Mutating a minibinder against a GntR-type helix-turn-helix protein

The binder covers a surface of helices and loops, with both greasy and charged side chains, on an HTH GntR-type domain-containing protein from Bacilli.

Target sequence: MVTINKNGNKAYYEQLVLSIKEDILQGILQPGDRIPSVREMAKQLLMNPNTVSKAYKVLEAEQVLVTVKGKGTFVRESGELPRNELRIQQLREQLNDLVVEARHLQVTSEELIGWVQAAEEKLGGHER

Starting binder, 63 residues: SMTRAEREFLREFEEALARGDATDAWLVIIIFIFLMGPPGSEGYERIRRLMKRALREFRRRRR

This is the structural model for those sequences.
């Protein structure tokens, strides 16, 4: 069962994974962009290289990034990937767990829906 | 209102955009996120959003 963690408790590699995914969704980082190597990124973020390597491996396994030997690591071209139905089902199960915990904390359905809408708005960001 | 460090990040970000280096501008943003503070402070969030909006607009104009 996944424990709900609010702010500040995510491991650094998870925070890096989410930051990169968010930037791709928001169009700030685009398909085909080259990103720094593990070593260079670790140096820039003052982060353990093993932590950065773990984040990159997760992103590669999820087909968000691709490493081309001799050329570097790139944001994967996104258009032809099928929906990962297994990962989607896992996400739904995690959501069910969150709803149960939210109910124990007396968070209403309306509040949860509002949180989802706020998160979507933040990702969509008004184009201005 | 802005700290000296925040002003330096914005300067580096603006310089990257001025030379057309969108990837370097993105790198300034991610370094800012990880080095400059706890997520959620009002000043931090304002600067983060400003840089992301500017880079998104820069990218849109080139596409």
């Amino acid at each position: 069962m996944v424990t709900i963690n609010k702010n500040g408790n995510k491991a650094y590699y998870e925070q890096l994974v989410l930051s990169i995914k968010e930037d791709i969704l928001q169009g700030i980082l685009q398909p085909g962009d080259r990103i720094p190597s593990v070593r260079e990124m670790a140096k820039q973020l003052l982060m353990n290289p093993n932590t950065v390597s773990k984040a990159y491996k997760v992103l590669e396994a999820e087909q968000v990034l691709v490493t081309v030997k001799g050329k570097g690591t790139f944001v994967r071209e996104s258009g032809e990937l099928p929906r990962n139905e297994l990962r989607i089902q896992q996400l739904r199960e995690q959501l069910n767990d969150l709803v149960v915990e939210a109910r124990h904390l007396q968070v209403t359905s309306e509040e949860l829906i509002g949180w989802v809408q706020a998160a979507e708005e933040k990702l969509g960001g008004h184009e201005r | 209102s802005m700290t000296r460090a925040e002003r330096e990040f914005l300067r580096e970000f603006e310089e990257a955009l001025a030379r057309g280096d969108a990837t370097d501008a993105w790198l300034v943003i991610i370094i800012f996120i990880f080095l400059m503070g706890p997520p959620g402070s009002e000043g931090y969030e304002r600067i983060r959003r400003l840089m992301k909006r500017a880079l998104r607009e820069f990218r849109r104009r080139r596409r």

The structures and binding effects described here may be plausible, but all are computed and none is measured. Every mutation is in the binder, whose second and third helices face the target. Each design is made from, and compared with, the working design, which is the best one so far.

1. Q: What happens with glutamate in place of Leu27, alanine in place of Ile30 and asparagine in place of Arg48? Leu27 rests on target Pro36 and Met41, Ile30 grazes target Leu16 and its neighbours, and Arg48 lies near the like-charged target Lys122. A: The combination is predicted to be very damaging, and no reliable complex emerges. Putting a charge against a greasy patch may outweigh any relief from repulsion.

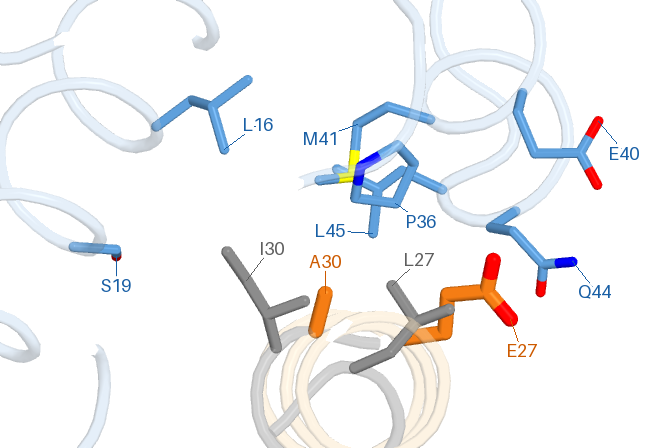
Glutamate in place of Leu27 and alanine in place of Ile30, with target Leu16, Pro36 and Met41; close-ups show old side chains in gray, new ones in orange and target residues in blue. The close-ups each come from a single predicted structure, whose polar contacts are dashed; the text follows the consensus of the predictions, so the two can differ.

2. Q: How does the binder fare with valine in place of Leu27, tryptophan in place of Leu55 and glutamate in place of Arg59? Leu27 meets target Pro36 and Met41, and Leu55 target Ile28. Arg59 hydrogen-bonds to the Ile28 backbone and pairs with target Asp33. A: It is far inferior by the score, with uncertain placement. Glutamate would probably repel Asp33, though the other mutations may also contribute.

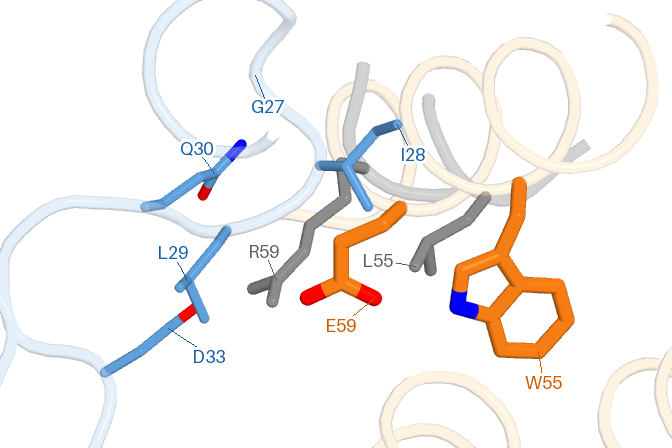
Glutamate in place of Arg59 and tryptophan in place of Leu55, with target Ile28, Gln30 and Asp33.

3. Q: What about leucine in place of both Ile31 and Lys52, with glutamine in place of Leu55? Ile31 touches target Gln44 and Leu45. Lys52 forms a salt bridge with target Asp23 and, like Leu55, leans on target Ile28. A: A much weaker binder is expected, and its position is unresolved. Leucine cannot form the salt bridge, and polar glutamine probably covers Ile28 less well.

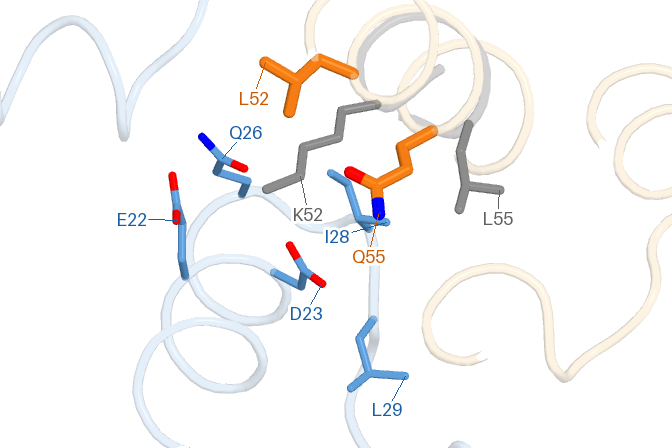
Leucine in place of Lys52 and glutamine in place of Leu55, with target Asp23 and Ile28.

4. Q: What does tyrosine do in place of Phe34, Leu55 and Arg63? Phe34 nestles among target Gln15, Leu16, Leu45 and Met47, Leu55 meets target Ile28, and Arg63 hydrogen-bonds to target Gln30. A: The set is predicted to be very harmful, with no dependable docking. One possibility is that the added hydroxyl at 34 suits its mostly nonpolar surroundings poorly.

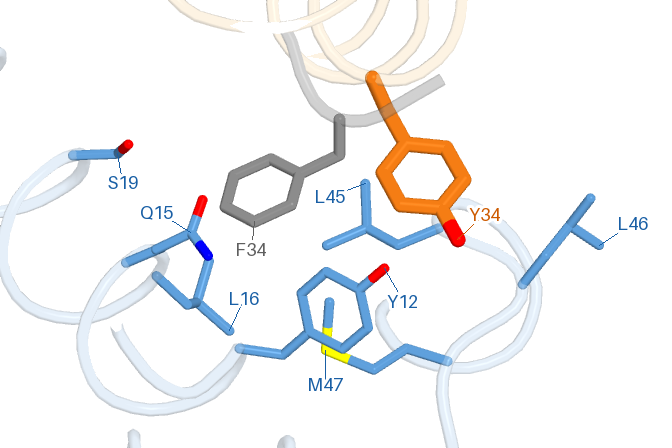
Tyrosine in place of Phe34, with target Gln15, Leu16, Leu45 and Met47.

5. Q: What follows from arginine in place of Thr23, histidine in place of Arg48 and glutamine in place of Arg59? Thr23 brushes target Asp33 and Arg34, Arg48 is near target Lys122, and Arg59 engages target Ile28, Gln30 and Asp33. A: This design is far inferior by the score and cannot be placed with confidence. Neutral glutamine gives up the charge pairing with Asp33, a likely part of the cost.

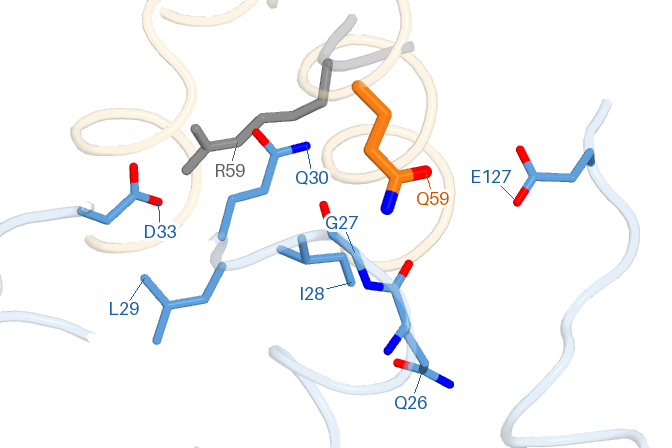
Glutamine in place of Arg59, with target Ile28, Gln30 and Asp33.

6. Q: What comes of valine in place of Leu27, lysine in place of Phe34 and arginine in place of Leu35? Leu27 contacts target Pro36 and Met41, Phe34 the target pocket around Leu16 and Met47, and Leu35 target Leu45 and Leu46. A: The mutations are predicted to be severely damaging. Val27 trades Met41 for target Gln44. Lys34 reaches target Ile4, Leu45 and Met47 but loses Gln15 and Leu16, while Arg35 has no lasting partner. Charges probably substitute poorly for this hydrophobic packing.

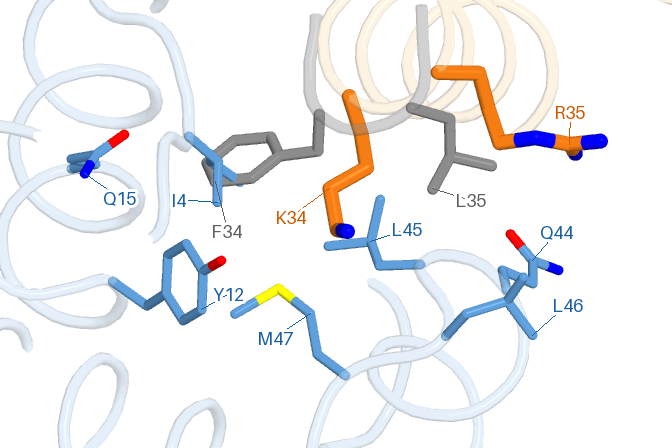
Lysine in place of Phe34 and arginine in place of Leu35, with target Ile4, Leu45, Leu46 and Met47.

7. Q: What is the effect of alanine in place of Arg56, glutamine in place of Arg59 and threonine in place of Arg63? Arg56 skims target Gln26, Ile28, Gly125 and Glu127, Arg59 pairs with target Asp33, and Arg63 bonds to target Gln30. A: Binding is expected to be much weaker, with no trustworthy arrangement. Removing three long, positive side chains plausibly loosens the hold on this loop.

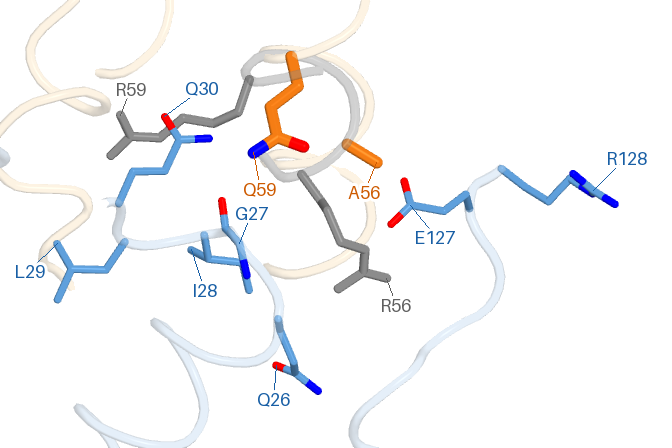
Glutamine in place of Arg59 and alanine in place of Arg56, with target Gln26, Ile28 and Gln30.

8. Q: What about leucine in place of Pro39, a second-helix residue with no steady target contact? A: It is predicted to be advantageous, and this becomes the working design. Leu39 has no steady partner either, so contacts do not explain the gain. Leucine, which unlike proline can donate a backbone hydrogen bond, may steady the helix.

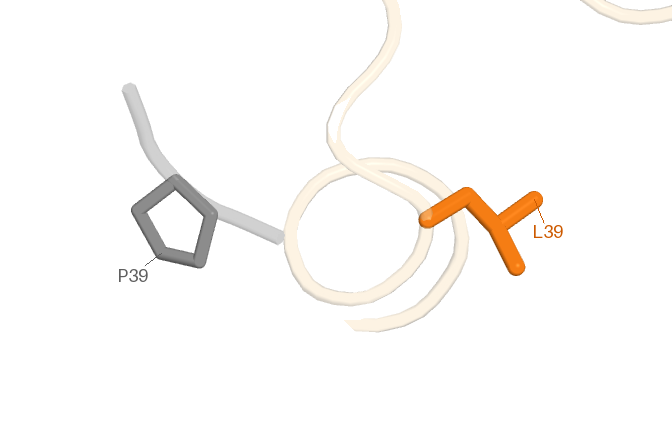
Leucine in place of Pro39, with no target residue near enough to draw.

9. Q: How do tyrosine in place of Phe34, glutamine in place of Arg56 and lysine in place of Arg60 perform? Phe34 occupies its target pocket, Arg56 now lies against target Ile28, and Arg60 has no regular partner. A: The design is inferior by the score. Tyr34 keeps target Leu45 and Met47 but loses Gln15 and Leu16. Gln56 retains Ile28 and bonds to the backbone of target Gln26, and Lys60 grazes target Glu127. The poorer pocket fit may outweigh the new bond.

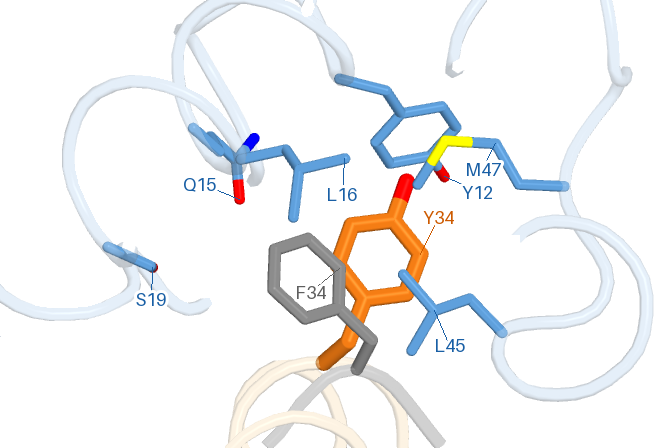
Tyrosine in place of Phe34, with target Gln15, Leu16, Leu45 and Met47.

10. Q: What happens with valine in place of Thr23, histidine in place of Pro38 and lysine in place of Arg56? Thr23 brushes target Asp33 and Arg34, Pro38 skims target Tyr12, and Arg56 meets target Ile28. A: Together they are predicted to be very harmful, leaving the complex ill-defined. These modest contacts do not account for so large a loss.

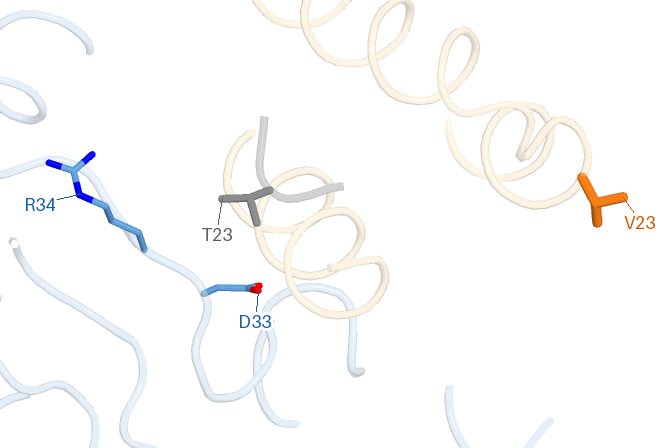
Valine in place of Thr23, with target Asp33 and Arg34.

11. Q: What results from leucine in place of Glu14, isoleucine in place of Leu27 and phenylalanine in place of Tyr44? Of these, only Leu27 steadily touches the target, at Pro36 and Met41. A: A far weaker binder is expected, with no convincing fit. Isoleucine branches nearer the backbone and may sit badly here, though the other mutations could disturb the fold.

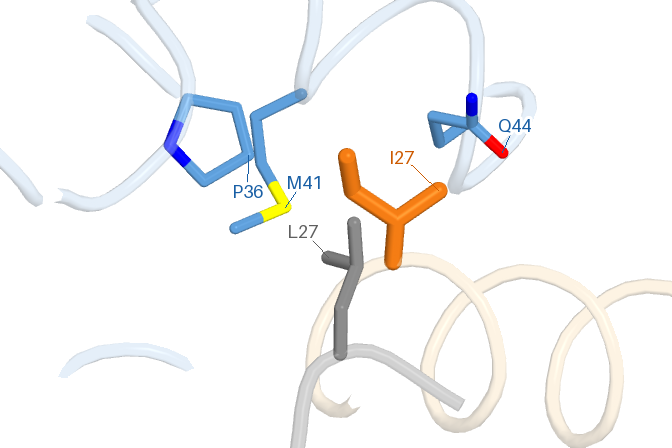
Isoleucine in place of Leu27, with target Pro36, Met41 and Gln44.

12. Q: What about glutamine in place of both Thr23 and Arg60, with histidine in place of Trp26? Thr23 grazes target Asp33 and Arg34, and Arg60 has no stable contact. Trp26 hydrogen-bonds to target Asp23 and lies against target Ile28, Leu29, Ile35 and Met41. A: The set is predicted to be damaging. Gln23 rests on Asp33 and Gln60 stays free. His26 keeps the hydrogen bond but loses Ile35 and Met41, suggesting that its smaller ring underfills the site.

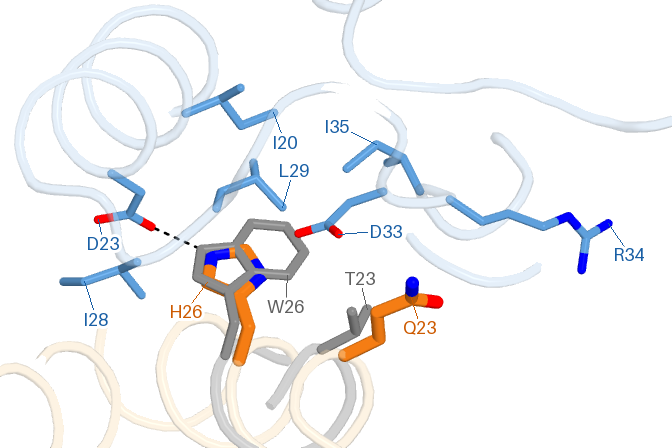
Histidine in place of Trp26 and glutamine in place of Thr23, with target Asp23, Leu29, Asp33 and Ile35.

13. Q: What does valine in place of Leu27, the partner of target Pro36 and Met41, do alone? A: It is far inferior by the score. The binder shifts, and Val27 holds no steady contact. This isolates position 27: every replacement tried branches at the first side-chain carbon or carries a charge, so leucine's shape and nonpolar reach probably both matter.

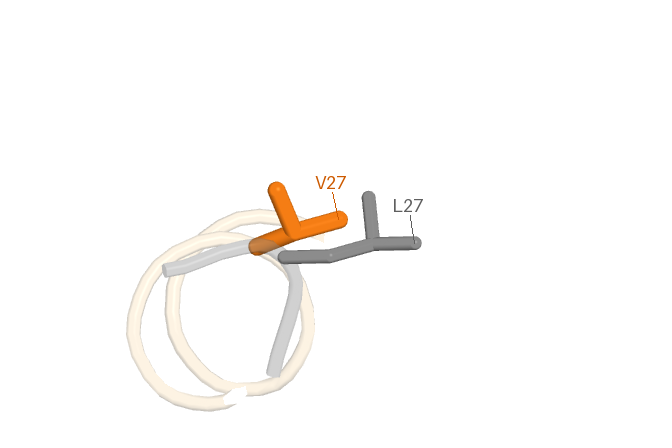
Valine in place of Leu27, with no target residue near enough to draw.

14. Q: How do leucine in place of Ile31, isoleucine in place of Leu35 and tyrosine in place of Leu55 fare? Ile31 meets target Gln44 and Leu45, Leu35 target Leu45 and Leu46, and Leu55 target Ile28. A: Weaker binding is expected. The binder moves: Leu31 keeps only Leu45, Ile35 merely brushes target Val2, and Tyr55 stays on Ile28. Binder Phe34 also loses Leu45. Shape seems to matter here even when greasiness is preserved.

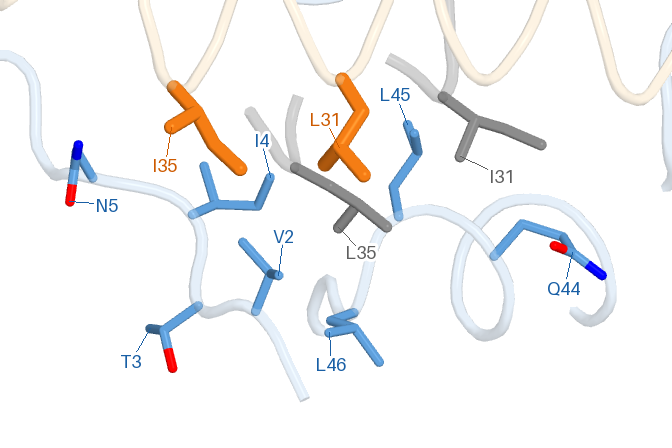
Leucine in place of Ile31 and isoleucine in place of Leu35, with target Val2, Gln44, Leu45 and Leu46.

15. Q: What comes of methionine in place of Phe34, asparagine in place of Lys52 and lysine in place of Arg60? Phe34 fills its target pocket, Lys52 now pairs with target Glu22 and Asp23, and Arg60 has no steady partner. A: The trio is predicted to be highly damaging, and the docking is doubtful. Losing the rigid ring, the salt bridges or both could be responsible.

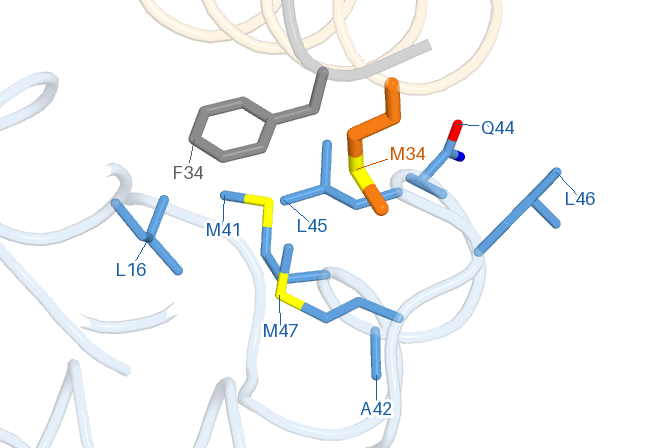
Methionine in place of Phe34, with target Leu16, Leu45 and Met47.

16. Q: What about tyrosine in place of Thr23, methionine in place of Ile30 and asparagine in place of Arg62? Thr23 skims target Asp33 and Arg34, Ile30 now rests on target Leu16, and Arg62 lacks a regular contact. A: This is superior by the score and becomes the working design. Tyr23 lies across target Arg34, Ile35 and Pro36, Met30 lightly touches the area around Leu16, and Asn62 stays free. Binder Trp26 gains target Ile20 but loses Ile28, and binder Leu27 trades target Pro36 for Gln44. The broad tyrosine ring may help, but no mutation can be credited alone.

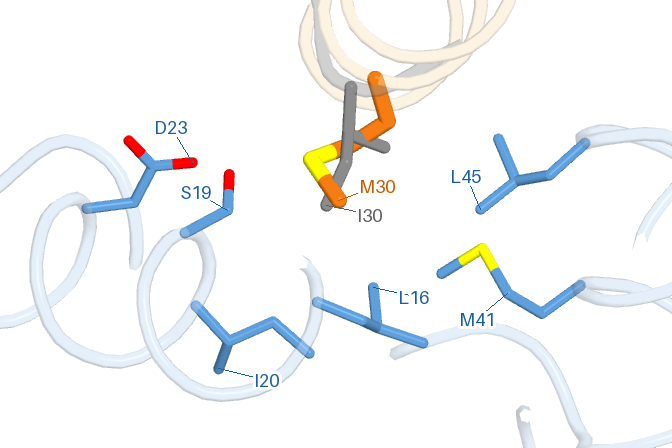
Methionine in place of Ile30, with target Leu16, Ser19, Ile20 and Leu45.

17. Q: What happens with alanine in place of Tyr23, lysine in place of Arg49 and isoleucine in place of Arg56? Tyr23 covers target Arg34 to Pro36, Arg49 has no steady partner, and Arg56 meets target Gln26, Ile28 and Gly125. A: The set is predicted to be tolerated, scoring about level, and is not carried forward. Ala23 and Lys49 make no lasting contact, and Ile56 keeps only Ile28. Binder Lys52 regains target Glu22 and Trp26 regains Ile28, perhaps compensating. Tyr23 therefore looks dispensable.

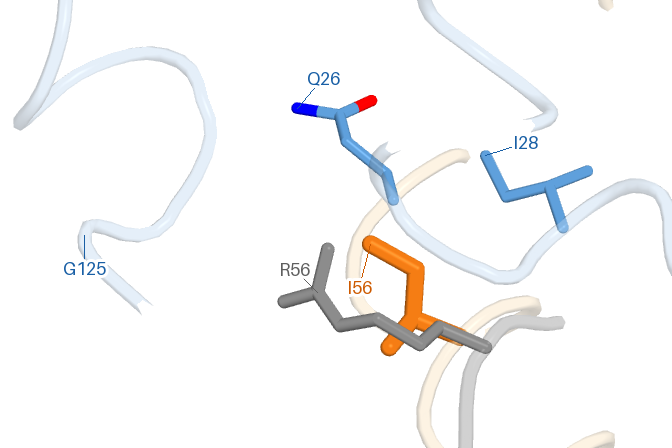
Isoleucine in place of Arg56, with target Gln26, Ile28 and Gly125.

18. Q: What does lysine do in place of Arg59, which hydrogen-bonds to target Gln30 and the Ile28 backbone and pairs with target Asp33? A: It is predicted to be harmless, with no clear gain, so arginine stays. Lys59 loses the Gln30 bond and the packing against Ile28 but keeps the backbone bond and salt bridge. A long, positive side chain appears sufficient.

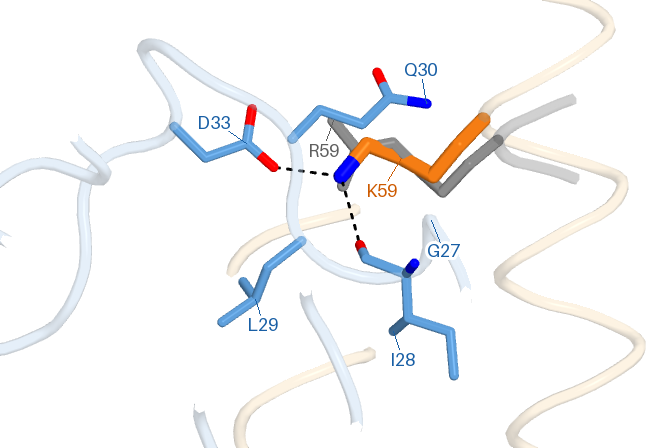
Lysine in place of Arg59, with target Ile28, Gln30 and Asp33.

The best overall is design 16, which has a confidently modelled interface and is expected to be a stronger binder than the start. It carries tyrosine in place of Thr23, methionine in place of Ile30, leucine in place of Pro39 and asparagine in place of Arg62.

Final binder: SMTRAEREFLREFEEALARGDAYDAWLVIMIFIFLMGPLGSEGYERIRRLMKRALREFRRRNR

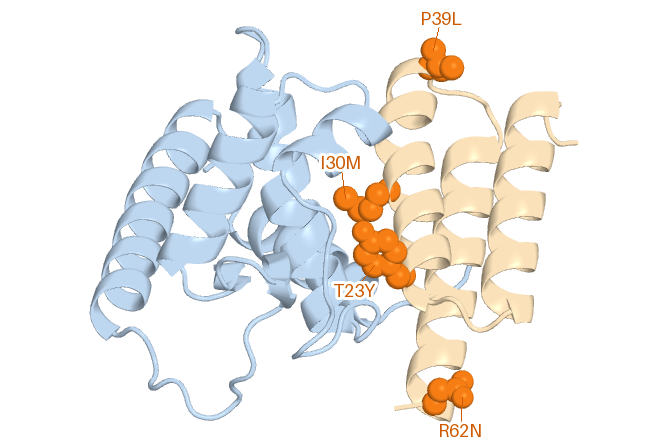
The whole final complex, with the target in pale blue, the binder in pale orange and side chains that differ from the start as orange spheres.

What does this target want? On the binder's second helix, the predictions favor large, closely fitted hydrophobic side chains. Trp26 covers target Ile20, Leu29, Ile35 and Met41 while bonding to Asp23, and Phe34 sits among target Gln15, Leu16, Leu45 and Met47. Binder Leu27 and Ile31 meet target Gln44, and Leu35 meets target Leu46. Leucine is preferred to proline at 39, while position 23 seems more forgiving.

On the third helix, they favor positive side chains at 52 and 59, facing target Asp23 and Asp33, with arginine or lysine serving at 59. Binder Leu55 and Arg56 cover target Ile28.

They argue against valine at 27, charges on the greasy face, a smaller ring at 26, replacing Phe34 and removing the charge at 52 or 59. Only the first of these is tested alone, and the rest are inferred from combined mutations.